# Side-chain swaps in a minibinder against a Salinisphaera fucosyltransferase

This site asks a binder to cover a largely helical surface where leucines and tryptophans lie among charged side chains. The target is glycoprotein 3-alpha-L-fucosyltransferase from Salinisphaera, possibly a single domain of it, and the binder has 68 residues. All structures and binding changes here are computed, not measured.

Target: MAVKEVAISVVITTRNRAEKLAVTLSALADQRDIAFDWELIVVDNASTDATAQVLESAAAELPLVVLRYDKPGKCRAQNYALEHVRGTLLTFTDDDVGIDAYWLSSLWRAARGWPDAELFCGPVVARLIGDVPVWLEGKDGQAIIERHCGHYRPREQEGPTDVPALGANMTIRRSALGERRFDENVGPDGTPDYIKGGDTDLNKALMAQGHRCVYVPDAAITHYVHTDQLTLPVLFQGAYRRGRKNAYLYPRTGGVQLAGASLALWIRLAKQWLRYRLSANAAPLKRYEIGMKYHYRRGYLDQMRRRAQA

Starting binder: DDDFFKEFLSVLEQMFKNAKNNPEAKKEIKKLLKELDKEYKKESGKSFFSLLSKKEMKEFFDFFKEEN

Structure prediction before any mutation:
Amino acid sequence: MAVKEVAISVVITTRNRAEKLAVTLSALADQRDIAFDWELIVVDNASTDATAQVLESAAAELPLVVLRYDKPGKCRAQNYALEHVRGTLLTFTDDDVGIDAYWLSSLWRAARGWPDAELFCGPVVARLIGDVPVWLEGKDGQAIIERHCGHYRPREQEGPTDVPALGANMTIRRSALGERRFDENVGPDGTPDYIKGGDTDLNKALMAQGHRCVYVPDAAITHYVHTDQLTLPVLFQGAYRRGRKNAYLYPRTGGVQLAGASLALWIRLAKQWLRYRLSANAAPLKRYEIGMKYHYRRGYLDQMRRRAQA
Amino acid sequence: DDDFFKEFLSVLEQMFKNAKNNPEAKKEIKKLLKELDKEYKKESGKSFFSLLSKKEMKEFFDFFKEEN
């Protein structure tokens, strides 16, 4: 028997974040102006905390479909969910966000109002928890916070955008997705060494194929950022992961090779390594600028070397 | 963690030990080391090579000796 279609499938993956998940599920239970059938697919990606109990409690208030996937990996869990979706729209969000009460109704209205668009997105606004570190105060600091905290607002009014959606607020017509899936070699996978990426990369690929993305300002997501995590080591790890991602997607294989990477890359990284070492006592903004470049290129080199060994 | 440069030295050692010398690559690496030493002296007052152990210094010297 054919599975009955619904308007929207919301997809969330989670692993060992029961308390954060509960907050997000509560926001989904508070959705308003729902004049359409929908489902909430939550993939429990091998959790060992109270996640199962949180999901059991939420089932009374949500059109909840709970899936379990034993192999850690956000992109794997998302692909597993895609085998079970019934929605005309596939809407992705995270397990640790605030969700506007009109999120689903706004997305459904927009999808009907823009029949020639296949992709939809909304604002992702960072909400800082705690005091902003002194070195991040001011205009330069605000730009750094916005860059690294998942802030997304490409325009004021509803309409087309060329800026790819963030994975926390990404909607795709199921027909436009076709057989395309998330890359299971990237994204959080239960290890500290994962390659950054996944959800945004899928959106970018669909846009490169000519699919139009519409920004829906009323479909807002809040991304909570604890400011004690805004430290140079954390930001540098992000740069490292982006460097690995870029080498994964766009490897440059020319020139004299030395242990899986070009001699030119080794030379440039050695120069950046020294500048980074010499910046140990520099003001944090200066050390940030130098260290982001070093850690990015270090990630790129490390990924090129891993690629050469495969 | 500052393991990068030790990793780089190890890779250079293996390249030169494998009897496939690249004179152009060796020249570029000598140039790099002079630039690193100059920059480090400017900022620290010490030779860049003061960062190396005695073992690392010996390996380094042996592989990068200049011709007369």
């Amino acid at each position: 028997m054919a599975v009955k279609e619904v308007a929207i499938s919301v997809v969330i993956t989670t692993r060992n974040r029961a308390e954060k998940l509960a907050v997000t599920l509560s926001a989904l239970a508070d959705q308003r102006d729902i004049a359409f059938d929908w489902e909430l697919i939550v993939v429990d990606n091998a959790s060992t905390d109270a996640t199962a109990q949180v999901l059991e409690s939420a089932a009374a208030e949500l059109p909840l479909v709970v899936l379990r996937y034993d192999k850690p990996g956000k992109c794997r869990a998302q692909n597993y969910a895609l085998e079970h979706v019934r929605g005309t729209l596939l809407t992705f969000t995270d397990d640790d966000v605030g969700i506007d009460a009109y999120w689903l109704s706004s997305l459904w209205r927009a999808a009907r109002g823009w029949p020639d668009a296949e992709l939809f997105c909304g604002p992702v606004v960072a909400r800082l928890i705690g005091d902003v570190p002194v070195w991040l105060e001011g205009k330069d600091g605000q730009a750094i916070i916005e860059r690294h905290c998942g802030h997304y607002r490409p325009r004021e009014q509803e309409g087309p955008t060329d800026v790819p959606a963030l994975g926390a607020n990404m909607t795709i017509r199921r027909s436009a997705l076709g057989e395309r899936r998330f890359d299971e070699n990237v994204g959080p996978d239960g290890t500290p060494d994962y390659i950054k990426g996944g959800d945004t990369d899928l959106n970018k690929a669909l846009m490169a194929q000519g699919h139009r993305c519409v920004y829906v300002p009323d479909a807002a997501i809040t991304h909570y950022v604890h400011t004690d995590q805004l430290t140079l080591p954390v930001l540098f790890q992000g740069a490292y992961r982006r460097g690995r991602k870029n080498a994964y997607l766009y490897p440059r294989t020319g020139g004299v090779q030395l242990a899986g990477a070009s001699l030119a890359l080794w030379i440039r990284l050695a120069k950046q390594w020294l500048r980074y070492r010499l910046s140990a006592n520099a003001a944090p903004l200066k050390r940030y600028e130098i260290g982001m470049k070093y850690h990015y290129r270090r990630g790129y080199l490390d990924q090129m070397r891993r690629r050469a060994q495969a | 963690d500052d393991d990068f440069f030790k990793e780089f030295l190890s890779v250079l050692e293996q390249m030169f030990k494998n009897a496939k010398n690249n004179p152009e690559a060796k020249k570029e690496i000598k140039k790099l080391l002079k630039e690193l030493d100059k920059e480090y002296k400017k900022e620290s007052g010490k030779s860049f090579f003061s960062l190396l152990s005695k073992k690392e210094m010996k390996e380094f010297f042996d592989f990068f000796k200049e011709e007369n």

Binder helices 1 and 2 face the site. Each candidate is made from the baseline, the best design so far, and compared with it.

## F to V at position 48

Predicted affinity for F to V at position 48 is improved. In a binder loop, F48 touches target W273 and L274, whereas V48 keeps only W273. Binder D1 and L51 gain contact with W273 and L36 with A270, although L32 leaves A270 and E35 loses its salt bridge to K271. The smaller side chain may let its neighbours settle closer. This becomes the baseline.

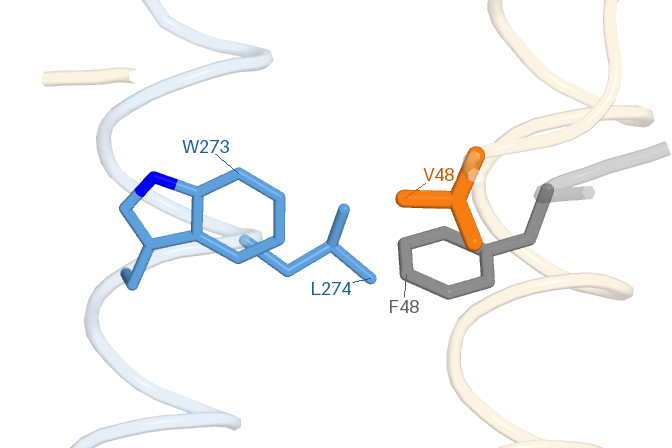
F to V at position 48 beside W273 and L274, with the old side chain gray, the new one orange and target residues blue. In every panel, a dashed line is a polar contact in that particular model; only those that persist from model to model count as bonds in the text.

## F to L at position 4

The binder carrying F to L at position 4 is predicted to underperform the baseline by far. F4, in helix 1, lies against target W266, L269, A270, W273 and R298. With leucine, the model finds no reliable bound arrangement, suggesting that the broad aromatic ring anchors the helix.

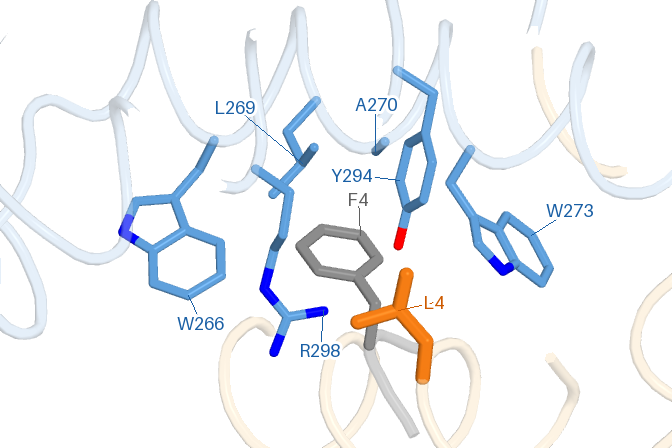
F to L at position 4 among target W266, L269, A270, W273, Y294 and R298.

## F to M at position 5, A to F at position 25

With F to M at position 5 and A to F at position 25, the binder is expected to bind far more loosely. M5 keeps target W273 and adds A270, while F25 in helix 2 rests on L263, which alanine only grazes. Binder D2 loses a salt bridge to R277. Lost aromatic packing or added crowding could be responsible.

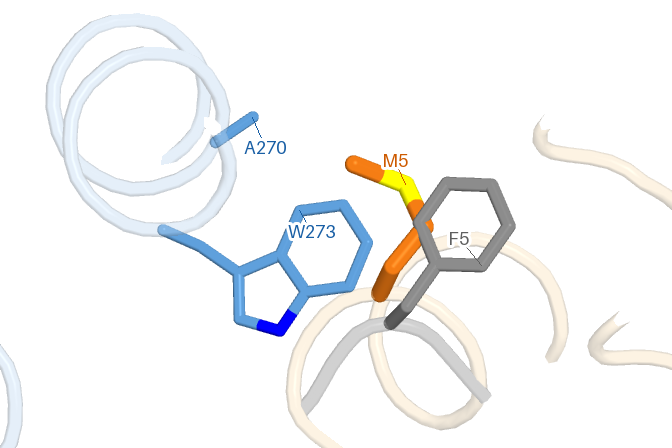
F to M at position 5 near target A270 and W273.

## L to M at position 9, Y to W at position 40

Following L to M at position 9 and Y to W at position 40, predicted binding roughly equals the baseline's. Neither residue at binder position 9 holds a lasting target contact. In helix 2, the larger W40 adds target R277 to tyrosine's L274 and L278, while binder D1 loses its backbone hydrogen bond to W273.

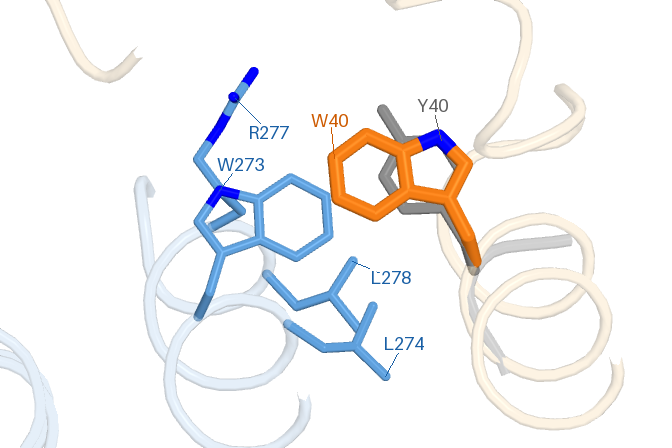
Y to W at position 40 near target W273, L274, R277 and L278.

## E to M at position 7

Introducing E to M at position 7 roughly conserves predicted affinity. Binder E7 forms salt bridges with target R298 and R305 but sits near the like-charged D302. M7 instead packs against W266 and R305, while binder D1 and D2 lose polar links. Nonpolar contact and relief of repulsion may offset these losses.

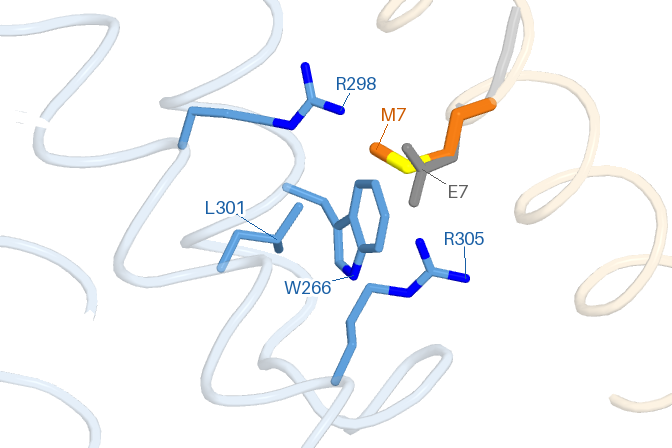
E to M at position 7 near target W266, R298, L301 and R305.

## L to W at positions 12 and 51

Predicted affinity for L to W at both positions 12 and 51 is severely compromised. Binder L12 in helix 1 skims target L258, but W12 finds no stable contact. In the loop, W51 keeps W273 and adds R277. Either bulky ring might fit poorly; the contacts do not settle which.

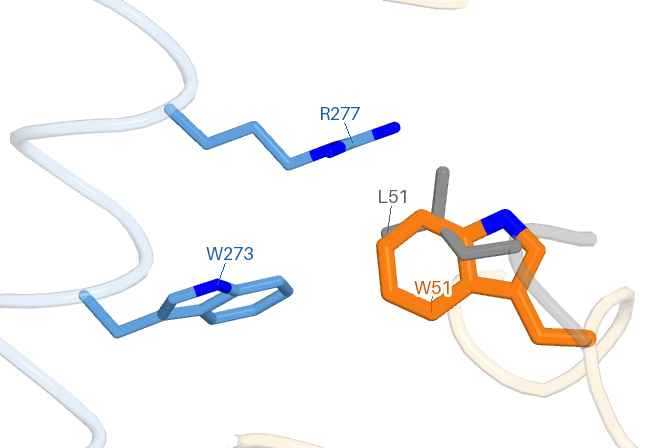
L to W at position 51 beside target W273 and R277.

## F to M at position 8

The candidate carrying F to M at position 8 about matches the baseline in predicted binding. Both side chains reach from helix 1 to target W266 and A270, so a flexible nonpolar chain appears sufficient. Binder L32 regains A270 as F4 loses it, and the E35 salt bridge to K271 returns. The baseline keeps F8.

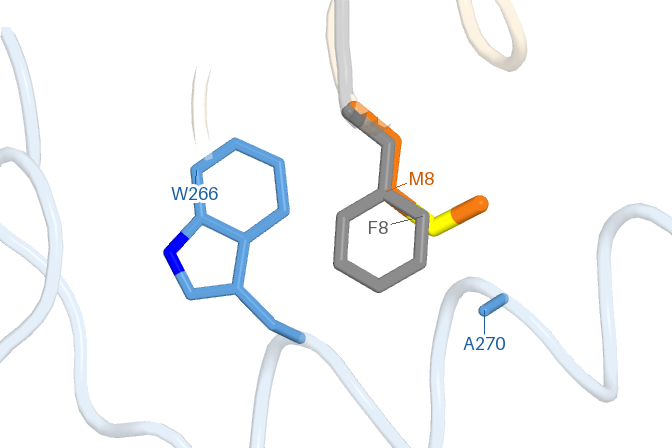
F to M at position 8 beside target W266 and A270.

## L to V at position 32, Y to W at position 40

With L to V at position 32 and Y to W at position 40, the binder is predicted to bind more loosely. In helix 2, the shorter V32 keeps target I267 but loses K271. W40 again adds R277, and binder E7 gains W266. The earlier W40 candidate was neutral, so suspicion falls on valine or the combination.

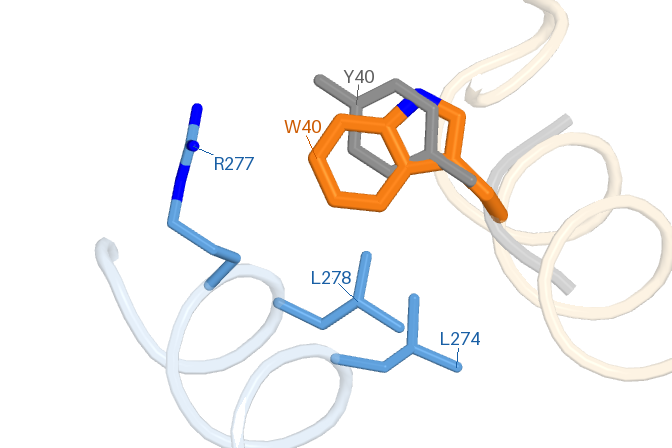
Y to W at position 40 near target L274, R277 and L278.

## E to Q at position 28

Following E to Q at position 28, the target should be bound about as well, according to the model. Both residues only brush target L263 and I267 from helix 2, so the charge seems unimportant. Binder D2 trades R277 for Y294 and R298, and D1 loses its hydrogen bond to W273.

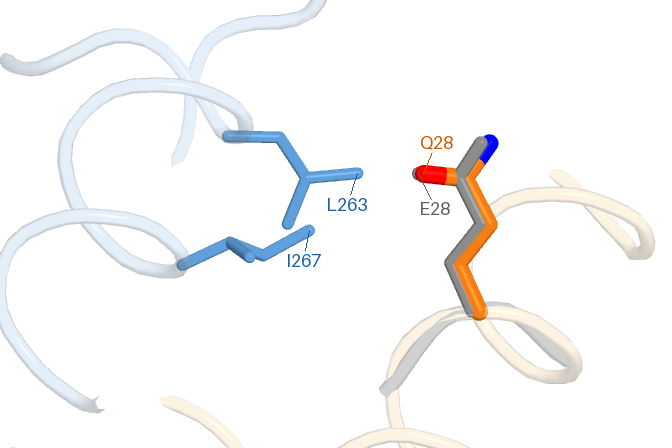
E to Q at position 28 near target L263 and I267.

## V to M at position 11

Introducing V to M at position 11 sharply lowers predicted affinity. Binder V11, in helix 1, nestles against target loop residues L258 and A259 and helical W266. M11 loses A259, although binder I29 gains I267. This space probably suits a compact, branched side chain better than a long one.

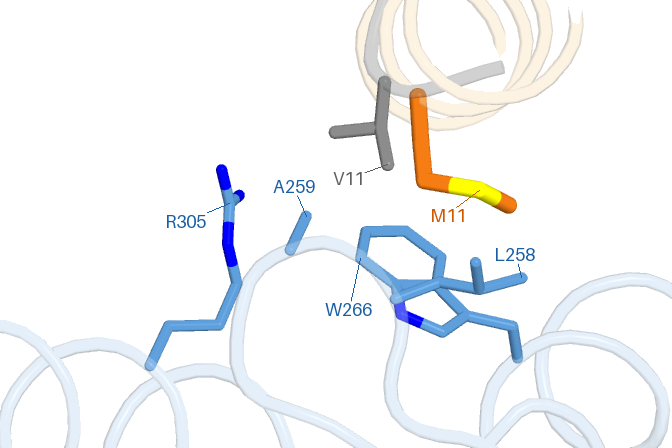
V to M at position 11 near target L258, A259, W266 and R305.

## F to M at position 8, L to F at position 12

Predicted affinity for F to M at position 8 with L to F at position 12 is improved. M8 retains target W266 and A270, and binder L32 regains A270. Where L12 hardly reaches L258, F12 packs against both L258 and W266. Since M8 alone is neutral, the added ring likely supplies the gain, perhaps helped by methionine's flexibility. Both swaps enter the baseline.

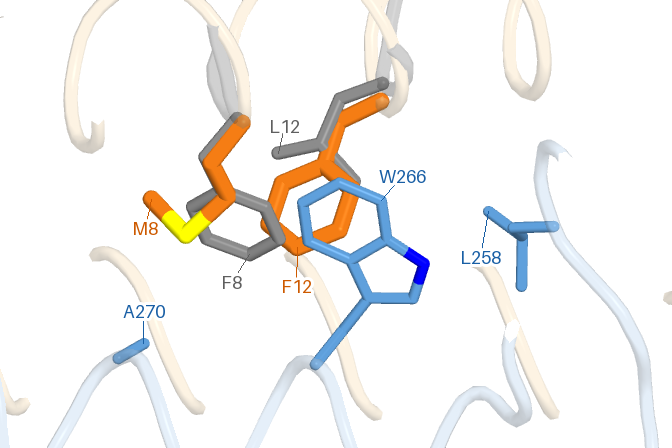
F to M at position 8 and L to F at position 12 with target L258, W266 and A270.

## L to V at position 32

The binder carrying L to V at position 32 is predicted to roughly match the new baseline. V32 gives up target A270 but holds I267 and K271. Retaining K271 may help explain why valine is tolerated here, although both the baseline and position 40 differ from the earlier test.

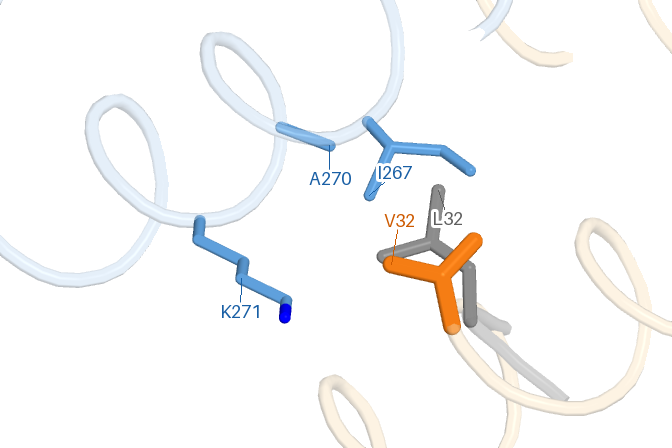
L to V at position 32 near target I267, A270 and K271.

## K to V at position 46

With K to V at position 46, the binder is expected to bind much as before. This binder loop position has no persistent target contact with either residue, so valine has no evident partner. Binder D2 loses its packing against R277.

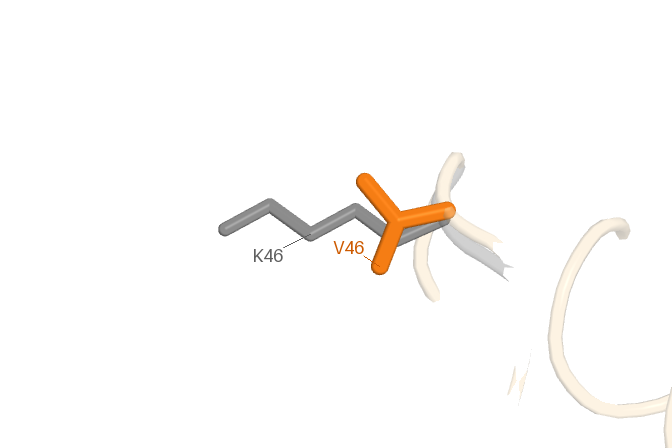
K to V at position 46, with no target residue close enough to draw.

## K to S at position 38, F to I at position 63

Following K to S at position 38 and F to I at position 63, predicted binding is essentially unchanged. These positions, in binder helices 2 and 3, make no sustained target contact before or after, which plausibly explains the indifference.

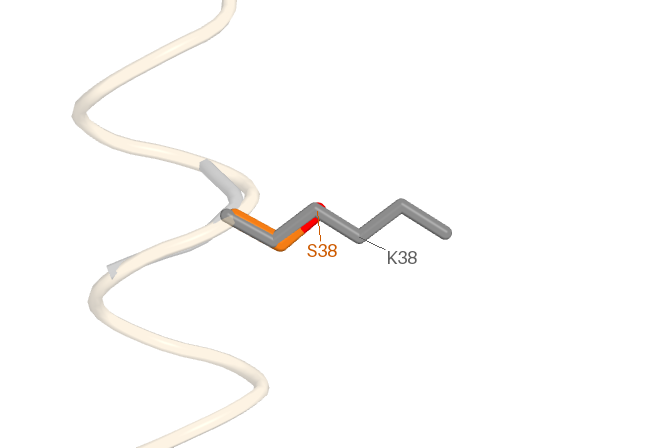
K to S at position 38, with no target residue close enough to draw.

## Y to W at position 40

Introduced alone, Y to W at position 40 roughly conserves predicted affinity. W40 keeps target L274 and L278 and reaches R277, while binder D2 stops packing against that arginine. One contact may simply replace another.

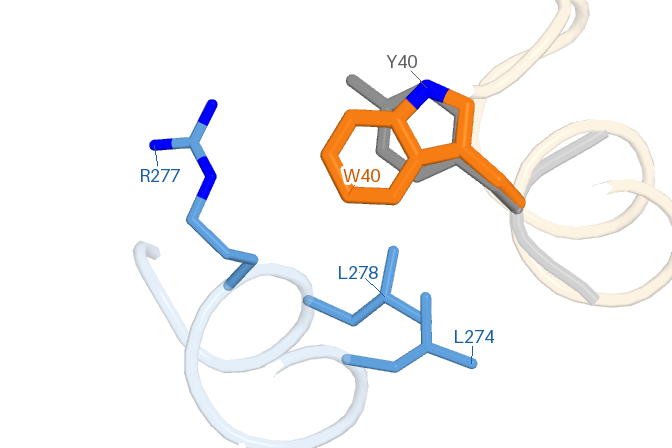
Y to W at position 40 beside target L274, R277 and L278.

## E to Q at position 28, Y to W at position 40

Predicted affinity for E to Q at position 28 with Y to W at position 40 is about unaltered. Q28 rests on target L263, as E28 does in this baseline, and W40 again gains R277 as binder D2 loses packing there. Swaps that were separately neutral remain so together.

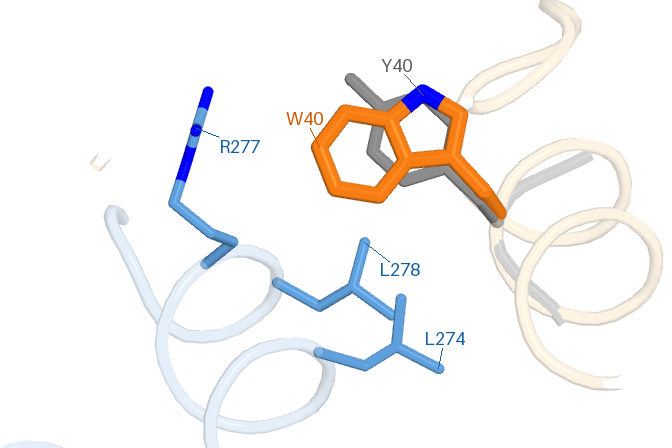
Y to W at position 40 with target L274, R277 and L278.

## F to V at position 4, L to Y at position 51

The candidate carrying F to V at position 4 and L to Y at position 51 falls far below the baseline in predicted binding. It yields no dependable pose to compare with F4's aromatic surroundings or L51's contact with target W273. Losing the ring is a likely cause, given the leucine result, but Y51 may contribute.

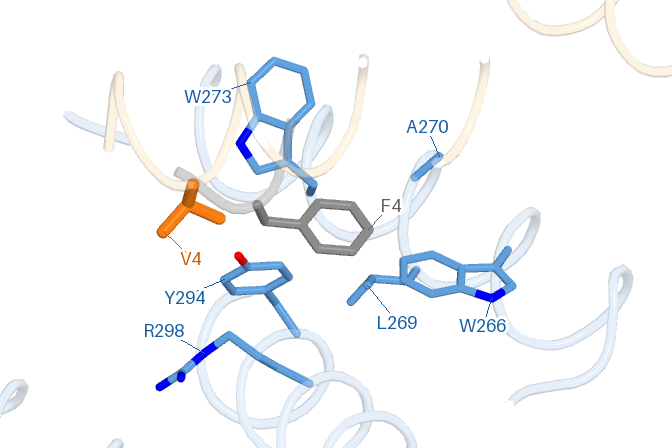
F to V at position 4 among target W266, L269, A270, W273, Y294 and R298.

## The final design and the site's preferences

The best design carries F to V at position 48, F to M at position 8 and L to F at position 12. Its modelled interface is confident, and its predicted binding is far better than the starting binder's.

Final binder: DDDFFKEMLSVFEQMFKNAKNNPEAKKEIKKLLKELDKEYKKESGKSVFSLLSKKEMKEFFDFFKEEN

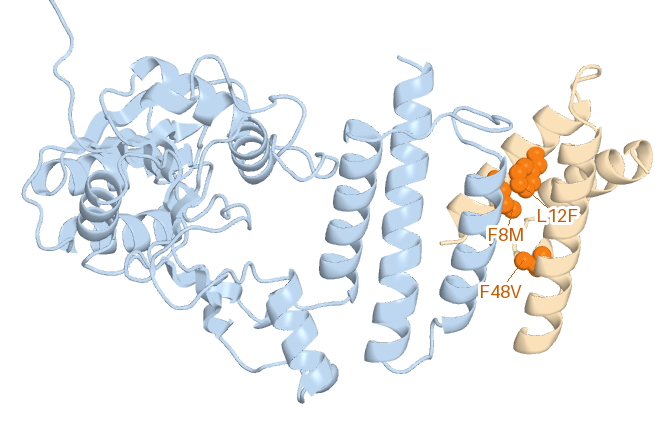
The final complex, with the target pale blue, the binder pale orange and side chains changed from the start as orange spheres.

The predictions favor a nonpolar face on binder helix 1: aromatic F4 between target W266 and W273, compact V11 against L258 and A259, and F12 over L258 and W266, tested alongside M8. In the binder loop, they prefer valine to phenylalanine at position 48, beside W273. Helix 2 covers target L263 through L278 with I29, L32, L36 and Y40.

Removing the charge at binder position 7 or 28, or enlarging position 40 alone, brings no predicted gain, nor do the swaps confined to positions off the interface. The predictions argue against smaller aliphatic residues at position 4 and methionine at position 11. They also disfavor the pairs M5 with F25, W12 with W51, and V32 with W40, without assigning blame to either member.